# Redesigning a minibinder for a DUF4920 domain-containing protein

The target was a DUF4920 domain-containing protein from Bacteroidota.

Target sequence: MNYQSFGEKISDENIITPDQMMAKYKVMKEGDTTNVKFKAKVNSVCQKMGCWMRLDMGEMESLVKFRDYGFFMPKDIAGQEVIVQGKAFVELTSIEDLKHRAEDAGKSQKEIDAITDTEFSYSFISEGVLLVENP

Starting binder: NEILSKEELYELGARLARRIKRNYKKTYGEDISKEELKEFLKEAMPDILKRKGYKNKVTKETIKKIVDDLN

Structure prediction before any mutation:
Amino acid sequence: MNYQSFGEKISDENIITPDQMMAKYKVMKEGDTTNVKFKAKVNSVCQKMGCWMRLDMGEMESLVKFRDYGFFMPKDIAGQEVIVQGKAFVELTSIEDLKHRAEDAGKSQKEIDAITDTEFSYSFISEGVLLVENP
Amino acid sequence: NEILSKEELYELGARLARRIKRNYKKTYGEDISKEELKEFLKEAMPDILKRKGYKNKVTKETIKKIVDDLN
């Protein structure tokens, strides 16, 4: 198995599946953290700086950021698989923060005004990443 | 609920800015522009402060000073 390594070196052992990671997130509460290594497909990467990526867990995504902004990911890896190791947690995003995000994304005032509820985020701070190279 | 001093906030921001600059060049092979770095710090500084448990607000003026002083 060929990998490109980013951040701290991690092994390809003791990897849980996207479904297993989703099951862990579903029982987590705000304040809970768990250390885990999981494999998933990359849905998208931050196009500005490669400073986050969204990983596919089926019905939900994991929002992955990198510890201490210590490394970036290539911007063009959507559709490839990664292995991430770090801390999984859930967080609540305030209405104010959601509206700021929508403004920064160029959403219409109508879209911004439609934001009336907080949002749970399924989040991850990764120490290292293995990018699976396609054969 | 801690608040960093102005000097501590500046130094945290300067270290973060240098790290971003270094990692951007390592990943993309080119220097990040001062304008792009300022834009990135608007998101990165509040995020790193939150991760560390600090409540400081980060102003555009603080970010400008950090980036201008880096060279």

Every structure and binding outcome described here was computed, not measured.

## Step 1: p.Arg19Leu + p.Arg51Glu

In the starting binder, the first incumbent, Arg19 (helix 1) and Arg51 (helix 2) hydrogen-bonded to the target backbone at Asp68 and Phe66, respectively. With both replaced, the binder was predicted to bind worse. Both bonds disappeared, and Glu51 sat near target Asp68, suggesting that charge repulsion added to the cost.

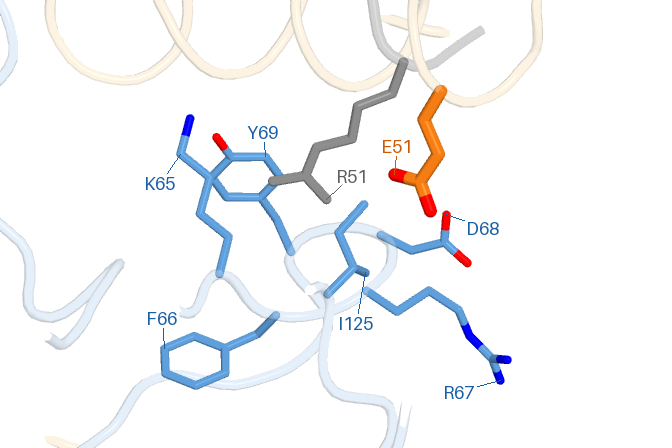
p.Arg51Glu (old side chain gray, new orange) near target Lys65, Phe66 and Asp68 (blue). Here and below, any dashes link polar atoms that lie close in one sampled model; the text counts only contacts that most of the models share.

## Step 2: p.Leu16Ile + p.Ile32Val + p.Ala44Met

Binder Leu16 (helix 1) and Ala44 (helix 2) touched target Tyr69, while loop residue Ile32 touched target Met49. The computed result was a loss relative to the incumbent. Met44 reached target Cys51, Tyr69 and Phe72, but Ile16 and Val32 lost their hold on the target, which may have outweighed the added packing.

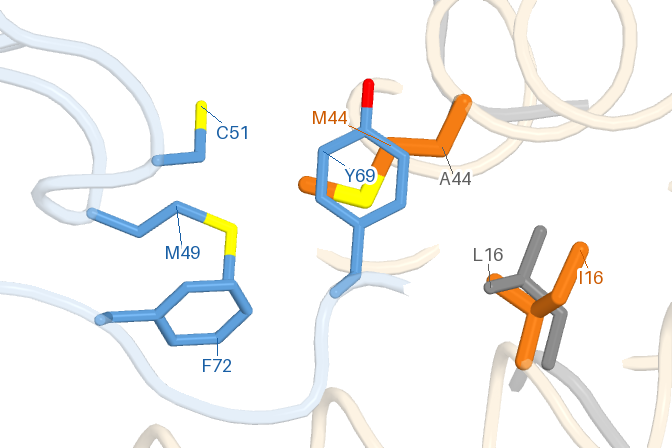
p.Ala44Met + p.Leu16Ile with target Met49, Cys51, Tyr69 and Phe72.

## Step 3: p.Tyr28Gln + p.Phe40Met + p.Ala44Val

Binder Tyr28 (helix 1) hydrogen-bonded to the target backbone at Met49 and Met73. Phe40 (helix 2) nestled among target Met49, Cys51, Tyr69 and Phe72, and Ala44 also met that tyrosine. Prediction placed the variant about level with the incumbent, which stayed. Gln28 bonded to target Lys75, Met40 lay against target Lys48 and Met49, and Val44 kept its partner, so gains perhaps offset losses.

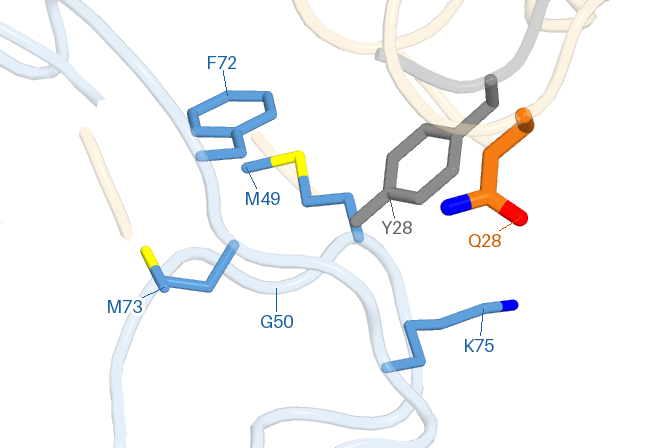
p.Tyr28Gln with target Met49, Met73 and Lys75.

## Step 4: p.Arg19Tyr + p.Glu43Lys + p.Arg51Leu

Both binder arginines held the target backbone, while Glu43 (helix 2) lay near the similarly charged target Asp104. Predicted affinity fell sharply. No reliable binding arrangement emerged, so the loss of the arginines' hydrogen bonds was only a possible cause.

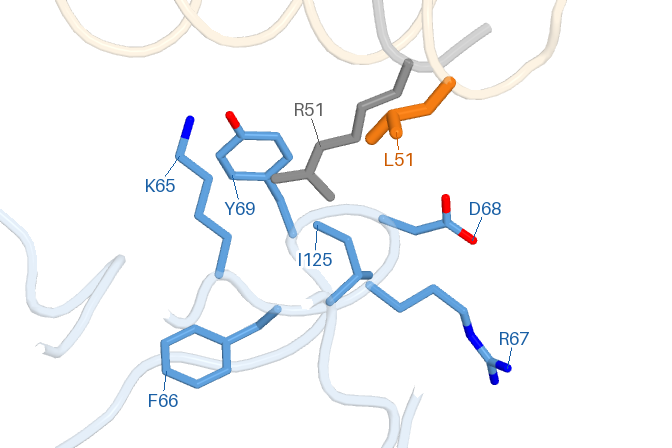
p.Arg51Leu with target Lys65, Phe66 and Ile125.

## Step 5: p.Phe40Tyr + p.Glu43Val + p.Ile48Val

Along binder helix 2, Phe40 occupied the target's hydrophobic patch, Glu43 neighbored target Asp104, and Ile48 touched target Asp68 and Tyr69. The replacements greatly weakened modelled binding. Tyr40 bonded to the backbone of target Met49 and Val43 leaned on that residue, while binder Tyr24, Tyr28 and Ile32 lost interactions with it. The newcomers may have displaced better partners.

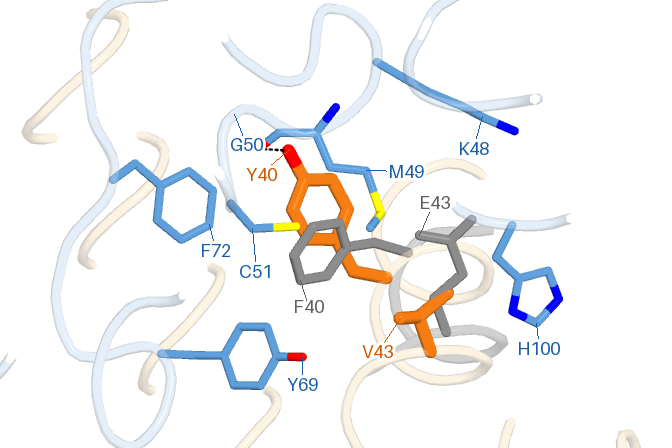
p.Phe40Tyr + p.Glu43Val with target Met49, Cys51, Tyr69 and Phe72.

## Step 6: p.Ile48Leu + p.Lys52Tyr + p.Lys60Arg

Binder Ile48 rested on target Asp68 and Tyr69, Lys52 (helix 2) grazed that aspartate, and Lys60 (helix 3) made no lasting contact. The expected effect on affinity was beneficial, and this became the incumbent. Leu48 preserved the packing, Arg60 stayed unengaged, and Tyr52 hydrogen-bonded to target Asp68. That bond was a plausible cause, though no replacement was tested alone.

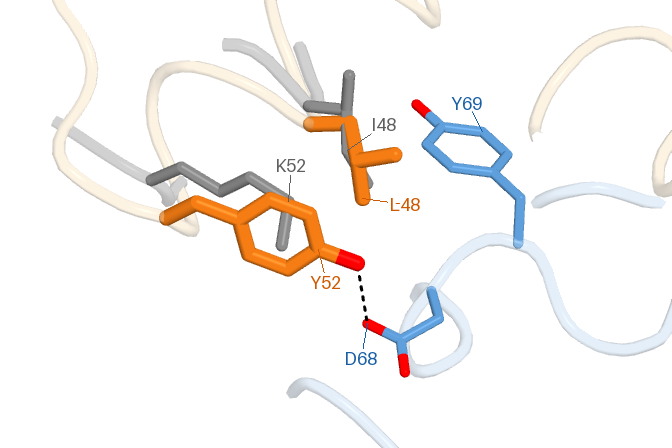
p.Ile48Leu + p.Lys52Tyr with target Asp68 and Tyr69.

## Step 7: p.Leu16Phe + p.Tyr52Met

Binder Leu16 touched target Tyr69, and Tyr52 bonded to target Asp68. With these replacements, the binder was predicted to bind far worse. Neither new residue held a contact, and binder Arg19 and Asp47 lost packing against target Tyr69. Methionine lacked the bonding hydroxyl, and phenylalanine may have fitted poorly in leucine's place.

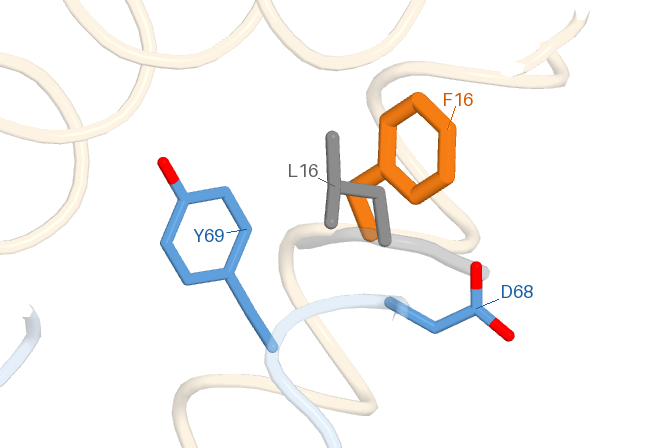
p.Leu16Phe with target Asp68 and Tyr69.

## Step 8: p.Tyr28Phe + p.Lys55Arg

Binder Tyr28 lay against target Met49 and Lys75 and bonded to the target backbone at Met49, Gly50 and Met73. Lys55, in a binder loop, had no stable partner. The computed result was a gain, making this the incumbent. Phe28 kept the packing without the hydrogen bonds, and Arg55 remained free. Perhaps those bonds had not repaid the cost of stripping water from the hydroxyl, but the contacts alone did not explain the gain.

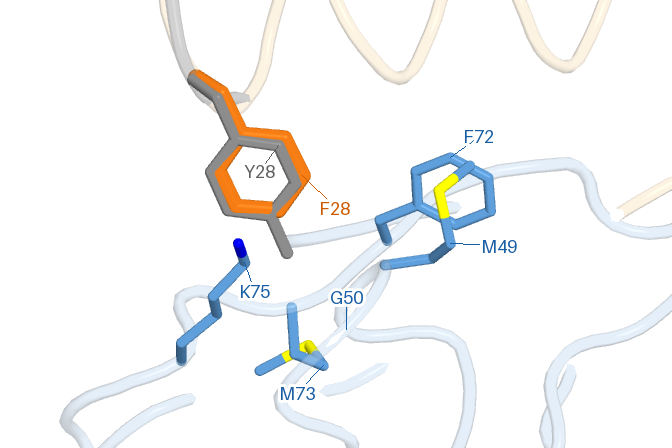
p.Tyr28Phe with target Met49, Gly50, Met73 and Lys75.

## Step 9: p.Ile20Phe + p.Phe28Ala

On binder helix 1, Ile20 touched target Phe72, and Phe28 touched target Met49 and Lys75. Prediction placed the variant far below the incumbent. Phe20 additionally reached target Met49 and Cys51, but Ala28 lost contact and helix 1 loosened from target Tyr69. Removing one ring probably left a gap, while adding the other may have shifted the helix.

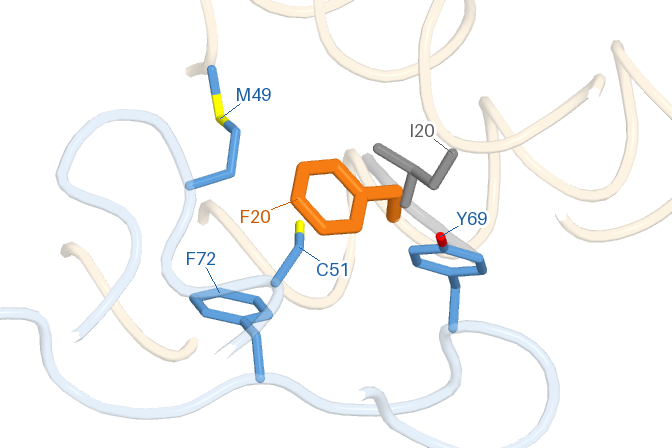
p.Ile20Phe with target Met49, Cys51 and Phe72.

## Step 10: p.Lys6Phe + p.Arg19Thr

Binder Lys6 (helix 1) had no lasting contact, whereas Arg19 lay along target Asp68, Tyr69 and Gly70, bonding to the backbone. Predicted affinity went down. Phe6 stayed unengaged and Thr19 only brushed that loop, probably being too short to substitute for arginine.

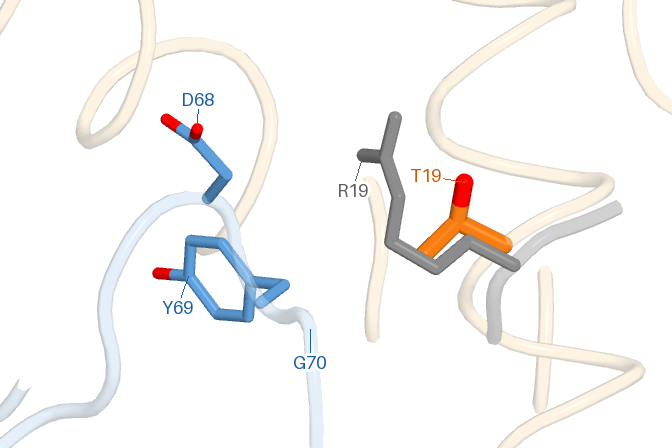
p.Arg19Thr with target Asp68, Tyr69 and Gly70.

## Step 11: p.Arg19Met + p.Asn23Asp + p.Leu48Arg

Binder Arg19 and Leu48 contacted target Asp68 and Tyr69, while Asn23 (helix 1) bonded to the target backbone at Tyr69 and Gly70. The replacements severely weakened modelled binding, leaving no trustworthy placement. Removing hydrogen-bond donors and pushing charges into packed sites were both plausible causes.

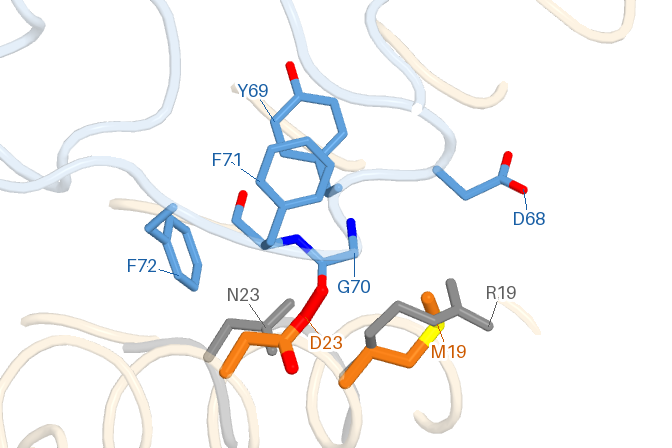
p.Asn23Asp + p.Arg19Met with target Asp68 through Phe72.

## Step 12: p.Leu16Val + p.Asp47Phe + p.Tyr52Phe

Binder Asp47 (helix 2) formed a salt bridge with target Lys65 and a hydrogen bond with target Tyr69, which binder Leu16 also touched. Tyr52 bonded to target Asp68. The expected effect was strongly detrimental. The complex could not be modelled reliably, possibly because neither phenylalanine could supply those polar links.

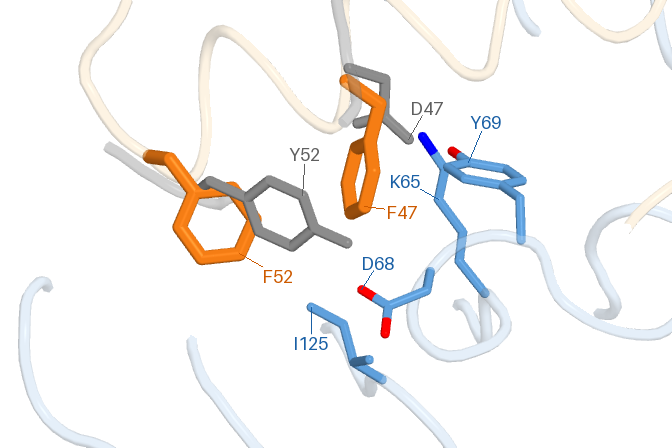
p.Asp47Phe + p.Tyr52Phe with target Lys65, Asp68 and Tyr69.

## Step 13: p.Thr27Asp + p.Phe40Ala + p.Glu43Phe

Binder Thr27 (helix 1) touched target Phe72, Phe40 covered target Met49, Cys51 and Tyr69, and Glu43 skimmed that tyrosine. The altered binder was predicted to bind far worse. Asp27 bonded to the backbone of target Phe72, and Phe43 reached target Cys51, Trp52, Lys65 and Tyr69, but Ala40 retained only target Met49. The new contacts apparently could not offset lost packing there and along helix 1.

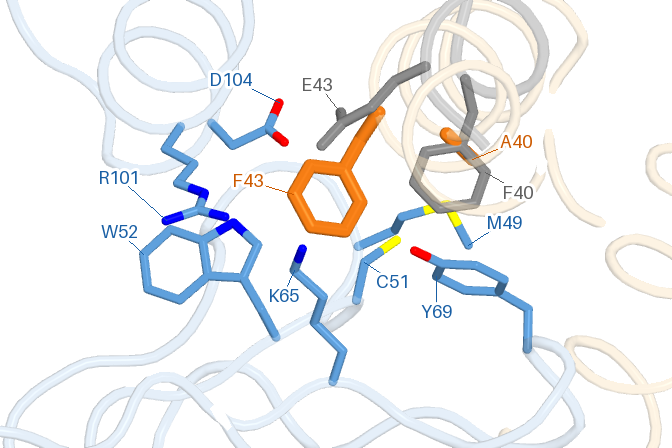
p.Glu43Phe + p.Phe40Ala with target Met49, Cys51, Trp52 and Tyr69.

## Step 14: p.Asn23Ala + p.Glu43Pro

Besides its backbone bonds, binder Asn23 touched target Phe71 and Phe72, while Glu43 hardly engaged the target. The computed result was near parity, and the incumbent stayed. Ala23 still met both rings, and Pro43 had no stable partner. The asparagine's bonds seemed dispensable, and proline, which tends to strain helices, may have masked a benefit.

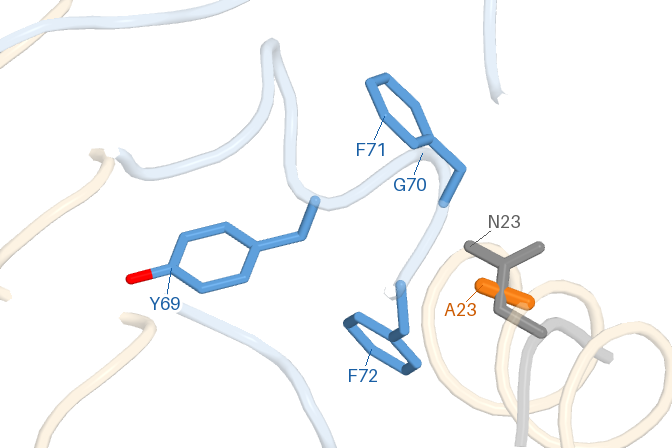
p.Asn23Ala with target Tyr69 through Phe72.

## Step 15: p.Asn23His + p.Asp47Glu + p.Leu48Asn

All three original binder residues contacted target Tyr69, and Asp47 also paired with target Lys65. Prediction put the variant far below the incumbent, without a dependable structure. Larger side chains at 23 and 47 may have crowded the target, or polar Asn48 may have spoiled the packing.

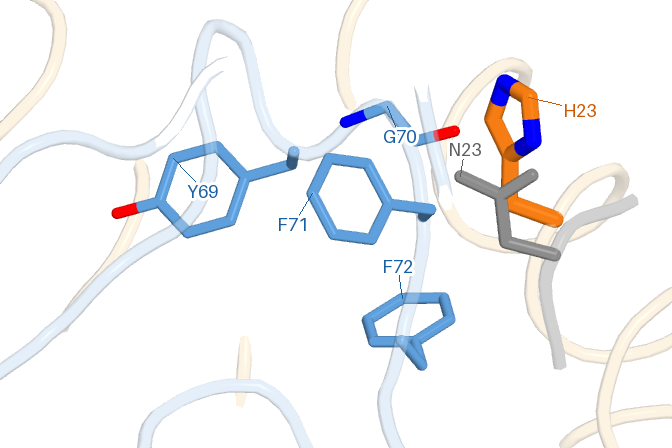
p.Asn23His with target Tyr69 through Phe72.

## Step 16: p.Lys21Arg + p.Asn23Ala

Binder Lys21 (helix 1) made no lasting contact, while Asn23 met the target loop from Tyr69 to Phe72. Predicted affinity went up, and this became the incumbent. Ala23 touched target Phe71 and Phe72, Arg21 stayed free, and binder Lys50 gained a salt bridge to target Glu91, as it had in some rejected variants. A small nonpolar residue plausibly suited the aromatic surroundings, although Arg21 may have contributed.

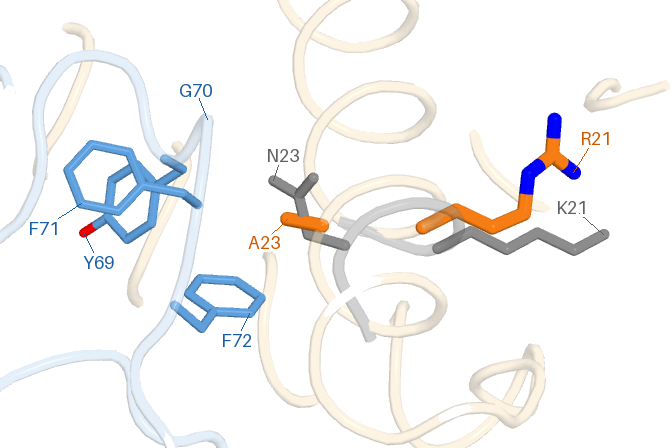
p.Asn23Ala + p.Lys21Arg with target Tyr69 through Phe72.

## Step 17: p.Arg19Gln + p.Tyr24Arg + p.Phe40Val

Binder Arg19 bonded to target Asp68, Tyr24 (helix 1) touched target Met49, and Phe40 filled the hydrophobic patch. The replacements greatly weakened modelled binding. Gln19 kept the backbone bond, but Arg24 approached the positive target Lys75, and Val40 reached only target Met49. Repulsion and lost packing were the likely costs.

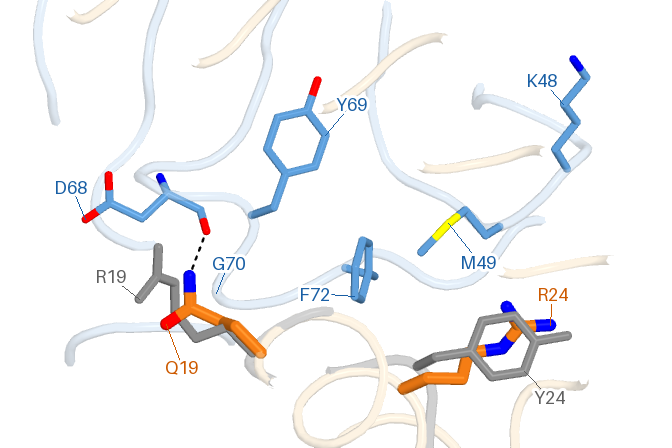
p.Arg19Gln + p.Tyr24Arg with target Met49, Asp68 and Gly70.

## Step 18: p.Phe28Tyr + p.Arg51Tyr + p.Glu61Lys

Binder Phe28 touched target Met49 and Lys75, Arg51 bonded to the backbone of target Phe66, and Glu61 (helix 3) was unengaged. The expected effect was strongly detrimental. Tyr28 traded target Met49 for Phe72 and Met73, Tyr51 touched only target Ile125, and Lys61 stayed free. Binder Leu48 also lost its packing, suggesting that helix 2 had loosened.

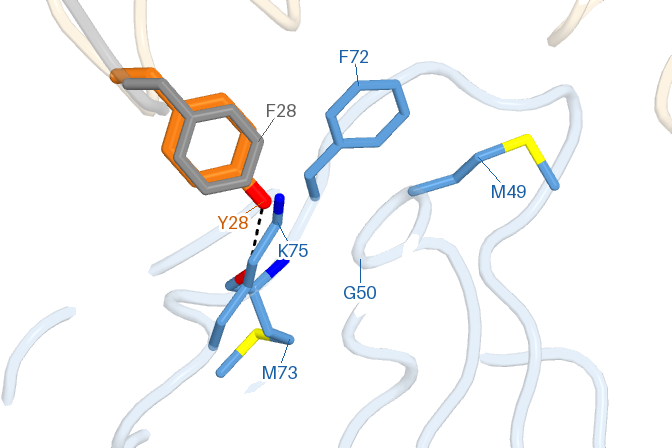
p.Phe28Tyr with target Met49, Phe72, Met73 and Lys75.

## Step 19: p.Glu39Asp + p.Arg51Tyr

Binder Glu39 (helix 2) grazed target Lys48, while Arg51 contacted target Phe66, Tyr69 and Ile125. With these replacements, the binder was predicted to bind worse. Asp39 changed little, but Tyr51 again lacked the backbone bond, pointing to the missing arginine as the likelier cause.

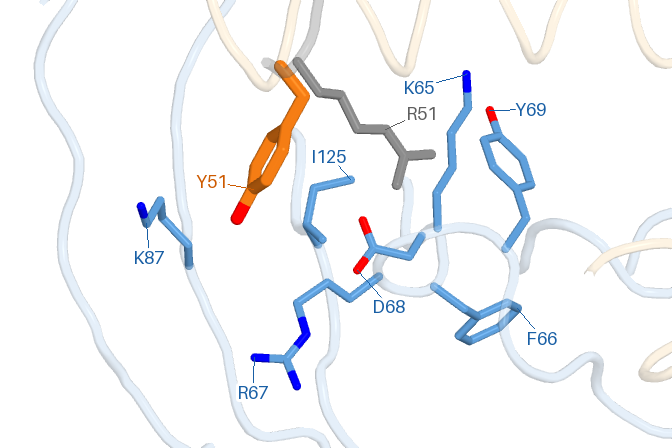
p.Arg51Tyr with target Phe66, Tyr69 and Ile125.

## The resulting design

The best design came from step 16 and was predicted to bind far better than the start. It carried p.Lys21Arg + p.Asn23Ala + p.Tyr28Phe + p.Ile48Leu + p.Lys52Tyr + p.Lys55Arg + p.Lys60Arg.

Final binder: NEILSKEELYELGARLARRIRRAYKKTFGEDISKEELKEFLKEAMPDLLKRYGYRNKVTRETIKKIVDDLN

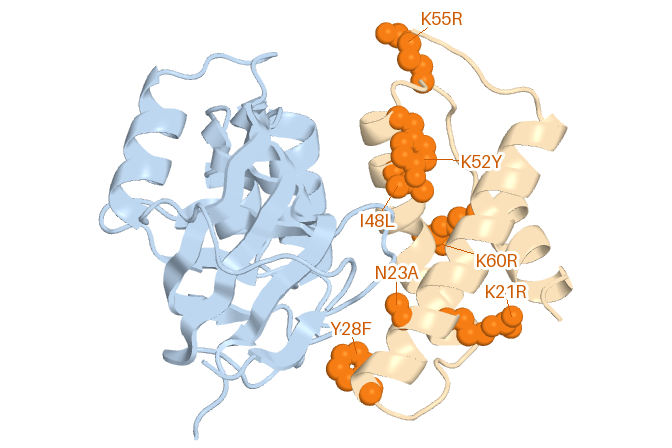
The final complex, with the target pale blue, the binder pale orange and changed side chains as orange spheres.

## What this target wants from a binder

The predictions favored a hydrophobic face covering target Met49, Tyr69, Phe71 and Phe72. The binder supplied it with phenylalanines at 28 and 40, aliphatic residues at 16, 20, 32 and 48, and small ones at 23 and 44, supported by Tyr24 and Thr27. Gln28, Met40 and Val44 were tolerated together.

Around that face, the predictions favored specific polar links: binder Arg19 and Arg51 to the target backbone, Asp47 to target Lys65 and Tyr69, and Tyr52 to target Asp68.

They disfavored designs that replaced those polar residues or binder Leu16, shrank position 28 to alanine or 40 to alanine or valine, made position 48 polar, or brought like charges together. Added bulk at 20, 43 or 44 made new contacts without rescuing losses elsewhere. Because replacements always came in groups, these preferences for individual positions remained inferences.